# A nanobody against Oscillospiraceae cytidine deaminase

The starting design was a nanobody (VHH) set against a loop-rich surface of cytidine deaminase from Oscillospiraceae. All structures and outcomes here were computed predictions, and no binding was measured.

Target sequence: MTRQEKERLVQAAREARSRCYAPYSHFAVGAAVQGESGNIYTGCNIECASFSATCCAERVAVYHAVMAGEKCLSAVAVAGGAQGDPVRGRTAPCGICRQVLSEFAASDMTVLMAVSEDAYEEVSLGSLLPMSFGPKDLQDTNDM

Starting nanobody: EVQLVESGGGLVQAGGSLRLSCVASGITLEDNITAWYRQPPGNERDWVATIAFESTAYADSVKGRFTVSRDNAKNTLYLQMNSLEPEDTATYYCWDAHGGIWGQGTLVTVSS

Computed backbone of the complex, before any changes:
Amino acid sequence: MTRQEKERLVQAAREARSRCYAPYSHFAVGAAVQGESGNIYTGCNIECASFSATCCAERVAVYHAVMAGEKCLSAVAVAGGAQGDPVRGRTAPCGICRQVLSEFAASDMTVLMAVSEDAYEEVSLGSLLPMSFGPKDLQDTNDM
Amino acid sequence: EVQLVESGGGLVQAGGSLRLSCVASGITLEDNITAWYRQPPGNERDWVATIAFESTAYADSVKGRFTVSRDNAKNTLYLQMNSLEPEDTATYYCWDAHGGIWGQGTLVTVSS
Repeated sequence: MTRQEKERLVQAAREARSRCYAPYSHFAVGAAVQGESGNIYTGCNIECASFSATCCAERVAVYHAVMAGEKCLSAVAVAGGAQGDPVRGRTAPCGICRQVLSEFAASDMTVLMAVSEDAYEEVSLGSLLPMSFGPKDLQDTNDM
Repeated sequence: EVQLVESGGGLVQAGGSLRLSCVASGITLEDNITAWYRQPPGNERDWVATIAFESTAYADSVKGRFTVSRDNAKNTLYLQMNSLEPEDTATYYCWDAHGGIWGQGTLVTVSS
């Protein structure tokens, strides 16, 4: 990805925060994923009081991409902060969403974590999932 | 199975301090959005504070007095409550956004 593509993806994540439904945490997370097509799909956290019904921003973004026909994802950006406030502090993908991302992305997937309204950090998905288990793990085992 | 267990509640004089703990099992708190709520006697649950990775948010009524934090090695959420007032009397619950689960609560009573 070019620097401009990374900046665009992070900005999409920051902007997606405004659409959240976060009456329980009062914390707004936005996410954006890029498919291999180059298309960008956004999500925000959608909370429910009911057990297991809350959707994280990353998962909403992934579901949009899959519904649009994307088979693999190349990058994800996340941005978080108190609802109504600018992005402040680093926000990483949640643990469940790291597993969901690993279903549709390789370990070298670019992960962009907004730190503020104008800065972000970059890591690989594999650096966040040293002990992950998924379909690619099964394929690698079979080929070795 | 996911479980949240609160502790550290008790009787305290106004102006005092308490530290509440919430120990989690079945989830990793660092990877989730987690929060403290409180339910005053005869009232609904009110949001107190949220922590998500390195970011925090607070209800206006507790800003400057309460601090939420997390110990990742112990998988434990904390609420440091200072300058306690009788209006802070409540059962305090921890809550996890992804599991949508609540702990059993710990009672805090602030006497004048």

Numbering runs sequentially along each chain rather than by an antibody scheme. The binder's CDR2 lay against target F27 and the R88–A92 loop, while CDR1 reached target R98. CDR3 touched target Y24, S25, F51 and C94, among others, and binder framework residues Y37 and W47 met the Y24–H26 loop. Each mutant was made from, and compared with, the best design so far, called the current lead.

## CDR2 and the target's R90 loop

The first mutation was F to D at position 53 in CDR2, where the phenylalanine had rested on target R90, T91 and A92. Predicted affinity increased, and the mutant became the current lead. Aspartate kept that packing and added a salt bridge to R90 and a hydrogen bond to the A92 backbone, while binder S55 shifted its hydrogen bonding from target R88 to G89, R90 and T91. A short acid probably suited this loop's positive charge and accessible backbone.

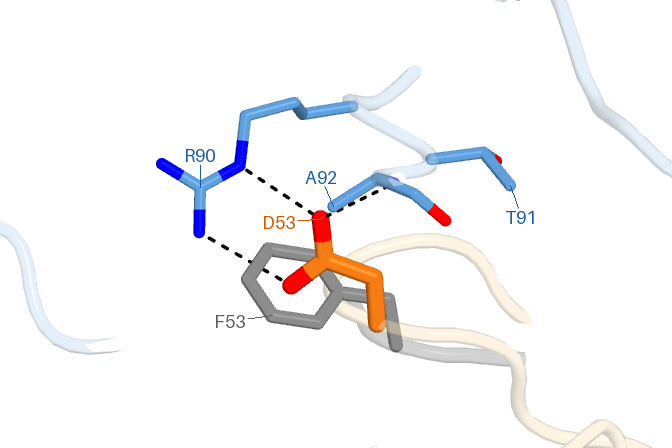
F to D at position 53 beside target R90, T91 and A92, with the old side chain gray, the new one orange and target residues blue. Dashes in these pictures mark polar contacts in a single prediction; some don't hold up in repeat predictions, and the text doesn't count them.

D to R at position 53 replaced the aspartate paired with target R90. Predicted affinity was far lower, so D53 stayed. The nanobody could not be placed reliably, though repulsion between the arginines was a plausible cause.

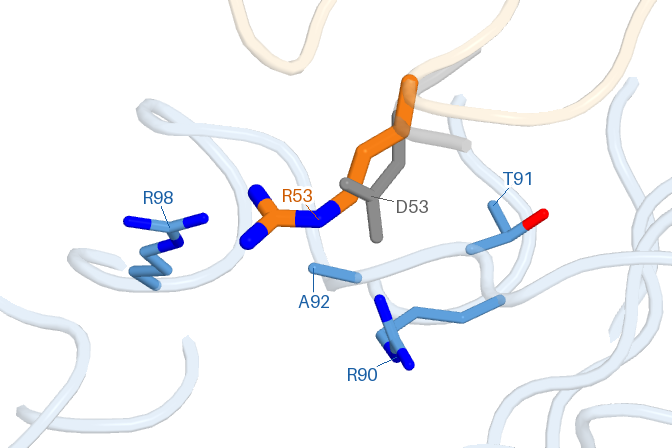
D to R at position 53, with target R90, T91, A92 and R98.

## Contacts across the CDRs

In CDR1, D to G at position 31 removed a side chain that formed a salt bridge with target R98. Predicted affinity was essentially unchanged, and the current lead kept D31. Glycine only grazed target P93 and C94, and binder S55 lost hydrogen bonds to the R90 loop. The salt bridge apparently contributed little on balance.

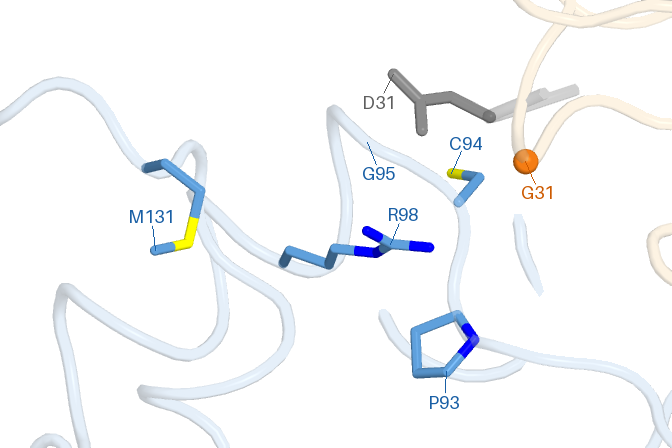
D to G at position 31, near target P93, C94, G95 and R98.

A to L at position 97 altered a CDR3 residue whose backbone hydrogen-bonded to target T54. This mutant was expected to be a stronger binder and was carried forward. Leucine packed against target E47 and T54, and the added contact surface probably outweighed the loss of that bond.

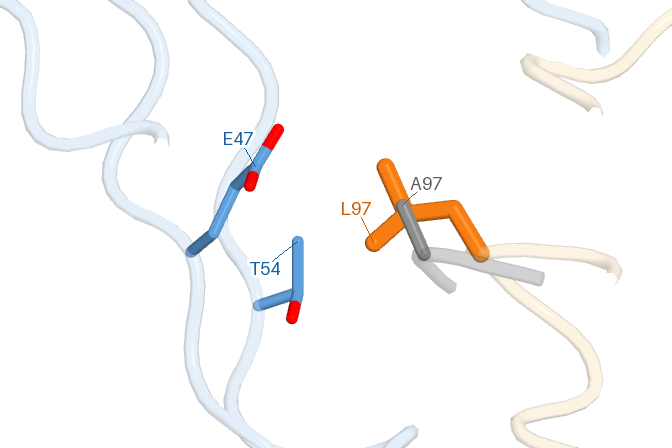
A to L at position 97, with target E47 and T54.

Back in CDR2 came S to A at position 55. The serine had touched target F27 and hydrogen-bonded to G89, R90 and T91. Predicted affinity was higher, and A55 joined the current lead. Alanine sat against target F27 and G89, keeping only the backbone-to-backbone bond with R90. A hydroxyl must shed water to bond at an interface, so a plain methyl may have been the better bargain beside an aromatic ring.

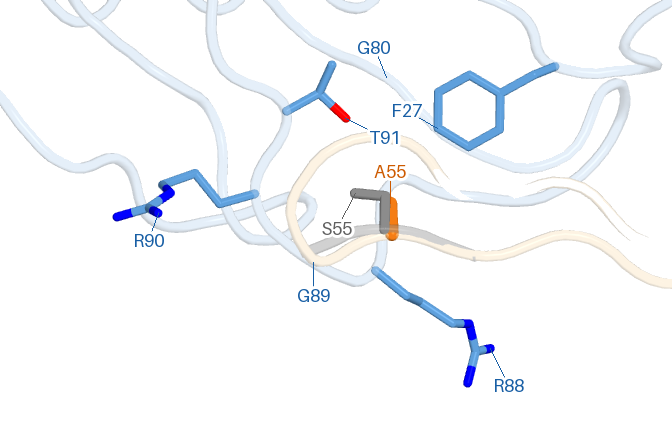
S to A at position 55, among target F27, G89, R90 and T91.

## CDR3 between target Y24 and C94

H to M at position 98 exchanged a CDR3 histidine that lay against target C94. Predicted affinity held about level, and H98 was retained. Methionine touched target I96 instead, perhaps trading one modest contact for another.

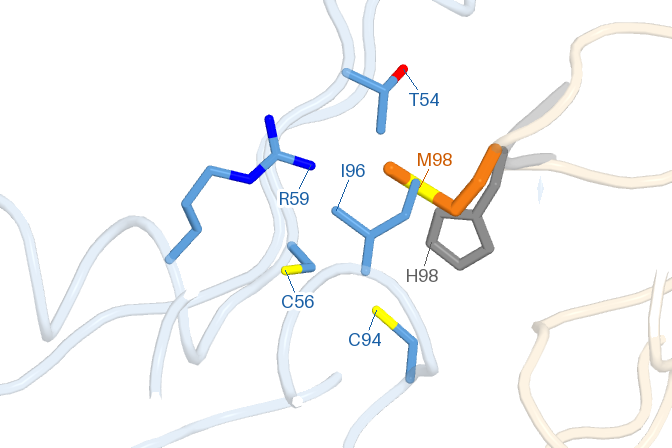
H to M at position 98, near target C56, C94 and I96.

W to V at position 95 shrank a CDR3 side chain that had covered target Y24 and S25. Predicted affinity increased, making this the current lead. Valine met target F51, and other contacts rearranged: binder I33 reached target F27, binder W47 and L97 settled against target S25, and L97 left target E47 and T54. Removing the bulky ring may have let the surrounding surfaces fit more closely.

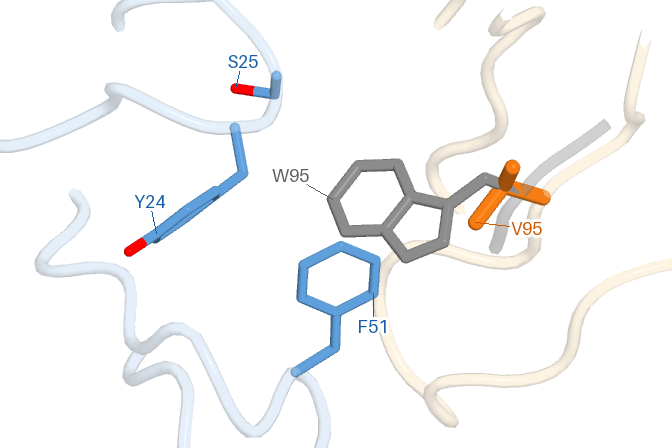
W to V at position 95, with target Y24, S25 and F51.

H to M at position 98 was then repeated with V95 in place, the histidine still touching target C94. There was no appreciable change in predicted affinity, and histidine stayed. Methionine now only brushed target F51, S52, R59 and C94, and binder I33 lost contact with target F27. Both mutants suggested that little depended on the histidine ring itself.

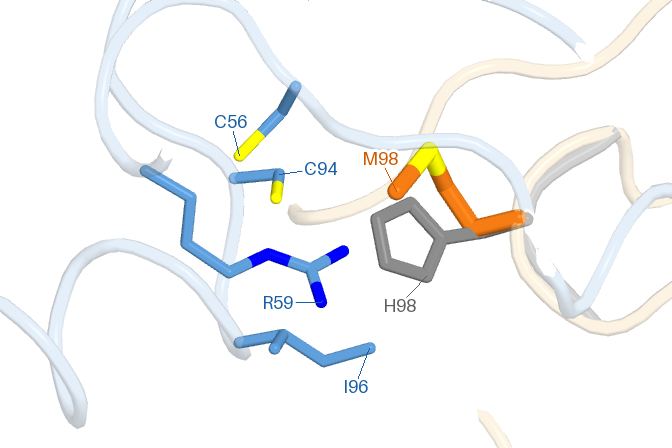
H to M at position 98, with target C56, R59, C94 and I96.

## Around target S25

T to H at position 50 changed a CDR2 threonine that hydrogen-bonded to the target S25 backbone and nestled against S25 and F27. The mutant was expected to be a much weaker binder and was dropped. No dependable binding arrangement emerged, so crowding by the larger ring remained a conjecture.

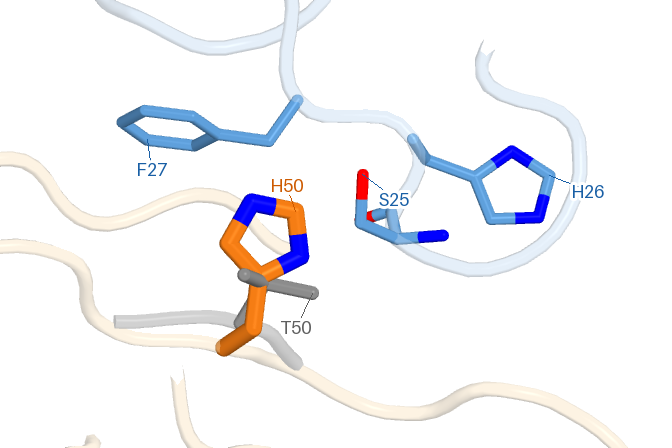
T to H at position 50, laid onto the earlier design's pose beside target S25, H26 and F27.

In CDR3, L to R at position 97 replaced the leucine that now leaned on target S25 and F51. Predicted affinity decreased sharply, and L97 was kept. Arginine preserved both contacts and added a salt bridge to target E47, while binder I33 came away from target F27. The cost of partly burying a charge may have exceeded what the bridge returned.

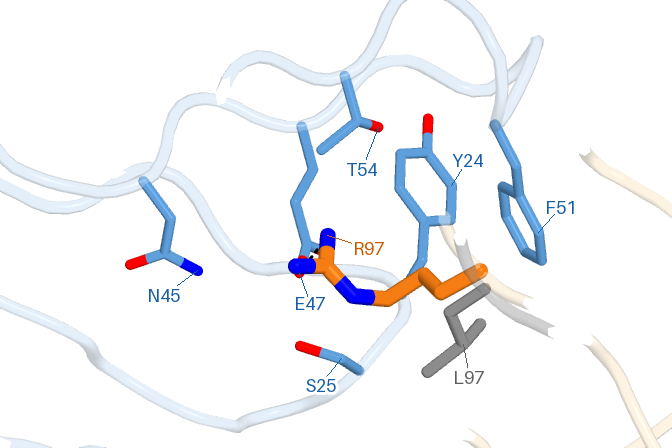
L to R at position 97, with target S25, E47 and F51.

## The faces toward target R90, A82 and F51

E to D at position 54 shortened a CDR2 residue that held target R90 through packing, a salt bridge and a backbone hydrogen bond. Predicted affinity was lower, so E54 remained. Aspartate made all the same contacts, which left the difference unexplained.

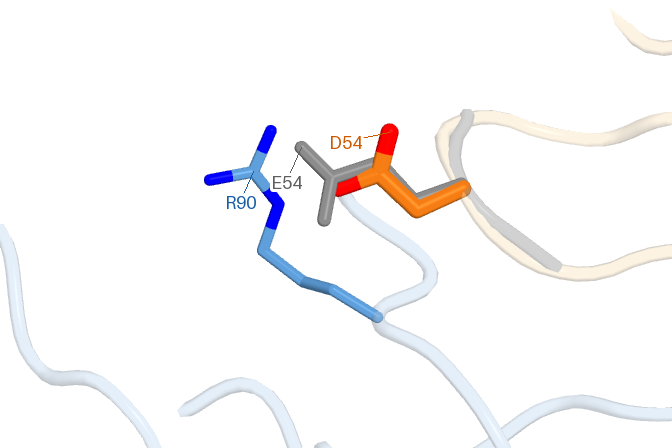
E to D at position 54, beside target R90.

D to R at position 53 was tried on the updated lead, where aspartate still engaged target R90, T91 and A92. Predicted affinity was much lower, and the mutant was set aside. Arginine sat close to the positive charges of target R90 and R98, which pointed to repulsion. Binder E54 and A55 also lost their backbone bonds to R90, and binder I33 its contact with target F27.

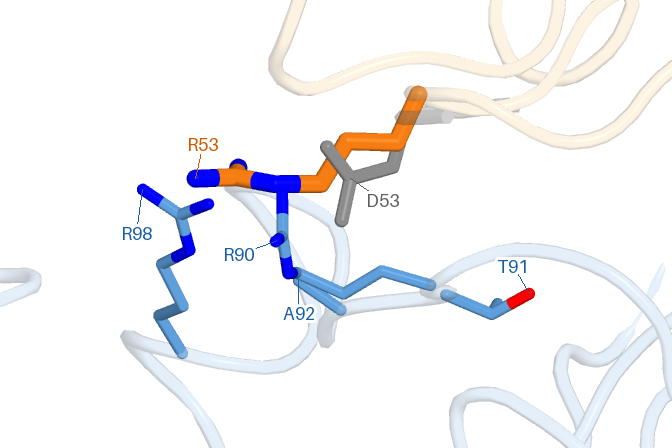
D to R at position 53, near target R90, T91, A92 and R98.

A to R at position 57 enlarged a CDR2 residue that rested on target A82. A large decrease in predicted affinity left A57 in place. The predicted placement was too uncertain to interpret, but a long, charged side chain may not have fitted there.

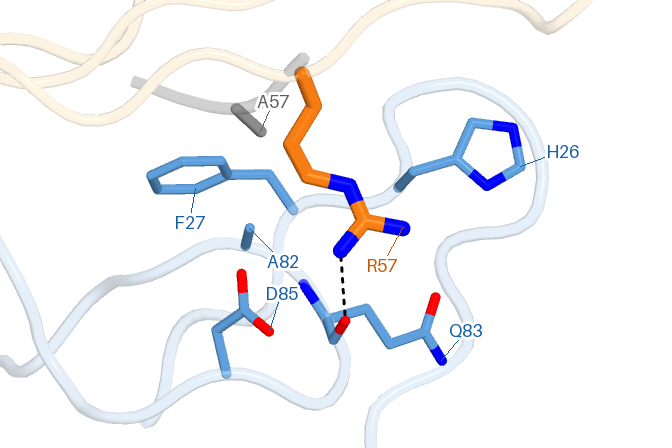
A to R at position 57, with target H26, F27, A82 and D85.

G to Y at position 100 added a ring where the CDR3 glycine had scarcely reached target F51. This mutant was expected to be a weaker binder and was not kept. Tyrosine did pack against F51, but binder W47 lost its packing with target S25. The loop may have relied on glycine's flexibility or small size.

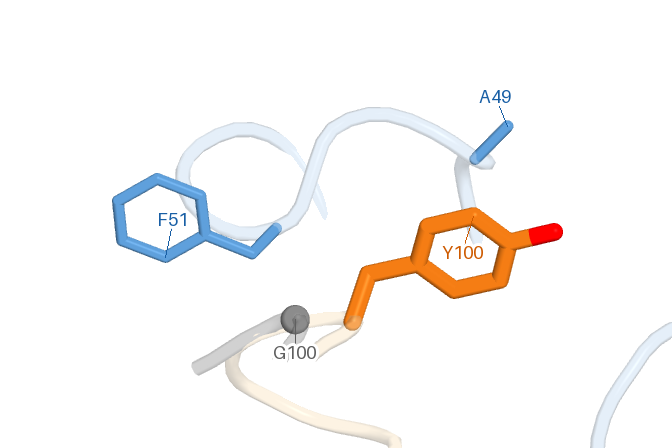
G to Y at position 100, beside target A49 and F51.

## Position 53 and target R90–A92

D to F at position 53 restored the starting residue in place of the aspartate bonded to target R90 and A92. Predicted affinity decreased, and the current lead stood. Phenylalanine still lay on target R90, T91 and A92, so the missing salt bridge and hydrogen bond were the likely cause.

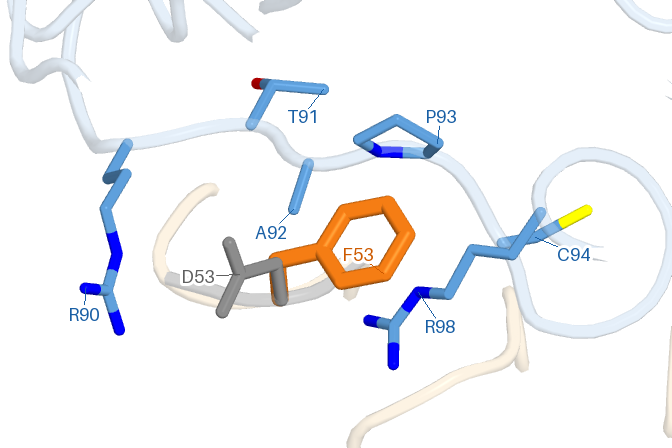
D to F at position 53, with target R90, T91 and A92.

D to E at position 53 lengthened the acid that sat against target R90, T91 and A92. Predicted affinity was far lower, and aspartate was retained. Glutamate kept the salt bridge and the bond to the A92 backbone but lost the packing, while binder A57 gained contact with target F27. Since uncharged phenylalanine had cost less, close fit seemed to matter at least as much as negative charge.

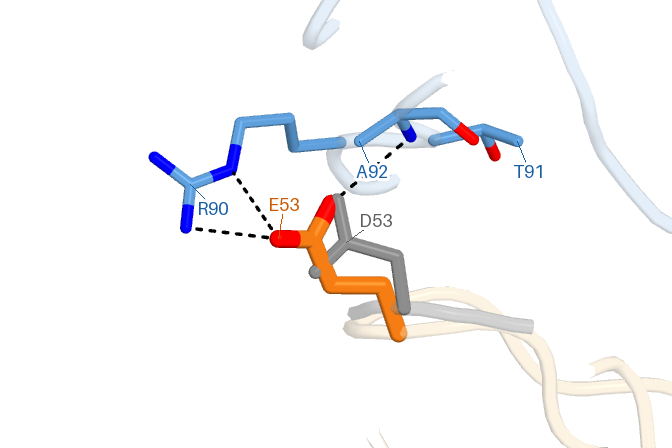
D to E at position 53, with target R90, T91 and A92.

## The whole interface

The best design carried F to D at position 53, S to A at position 55, W to V at position 95 and A to L at position 97. Its predicted affinity was far higher than that of the starting design, and its interface was modelled with confidence.

Final nanobody: EVQLVESGGGLVQAGGSLRLSCVASGITLEDNITAWYRQPPGNERDWVATIADEATAYADSVKGRFTVSRDNAKNTLYLQMNSLEPEDTATYYCVDLHGGIWGQGTLVTVSS

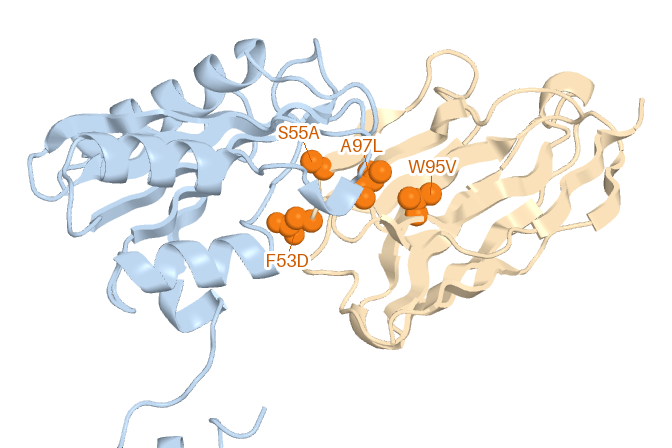
The final complex, with the target pale blue, the binder pale orange and side chains that differ from the start as orange spheres.

The predictions favored a CDR2 closely fitted to the target's R90 loop, with aspartate at binder position 53, glutamate at 54 and alanine at 55. Swapping either acid for the other lowered predicted affinity. They also favored small residues nearby: binder T50 against target S25 and F27, and binder A57 against target A82. In CDR3, aliphatic V95 and L97 were preferred around target F51, whereas positions 31 and 98 tolerated the replacements tried.

The changes to avoid, by these predictions, were arginine at binder position 53, 57 or 97, histidine at 50 and tyrosine at 100. An extra salt bridge or hydrogen bond did not guarantee higher predicted affinity, and side-chain size and fit appeared to be the better guide.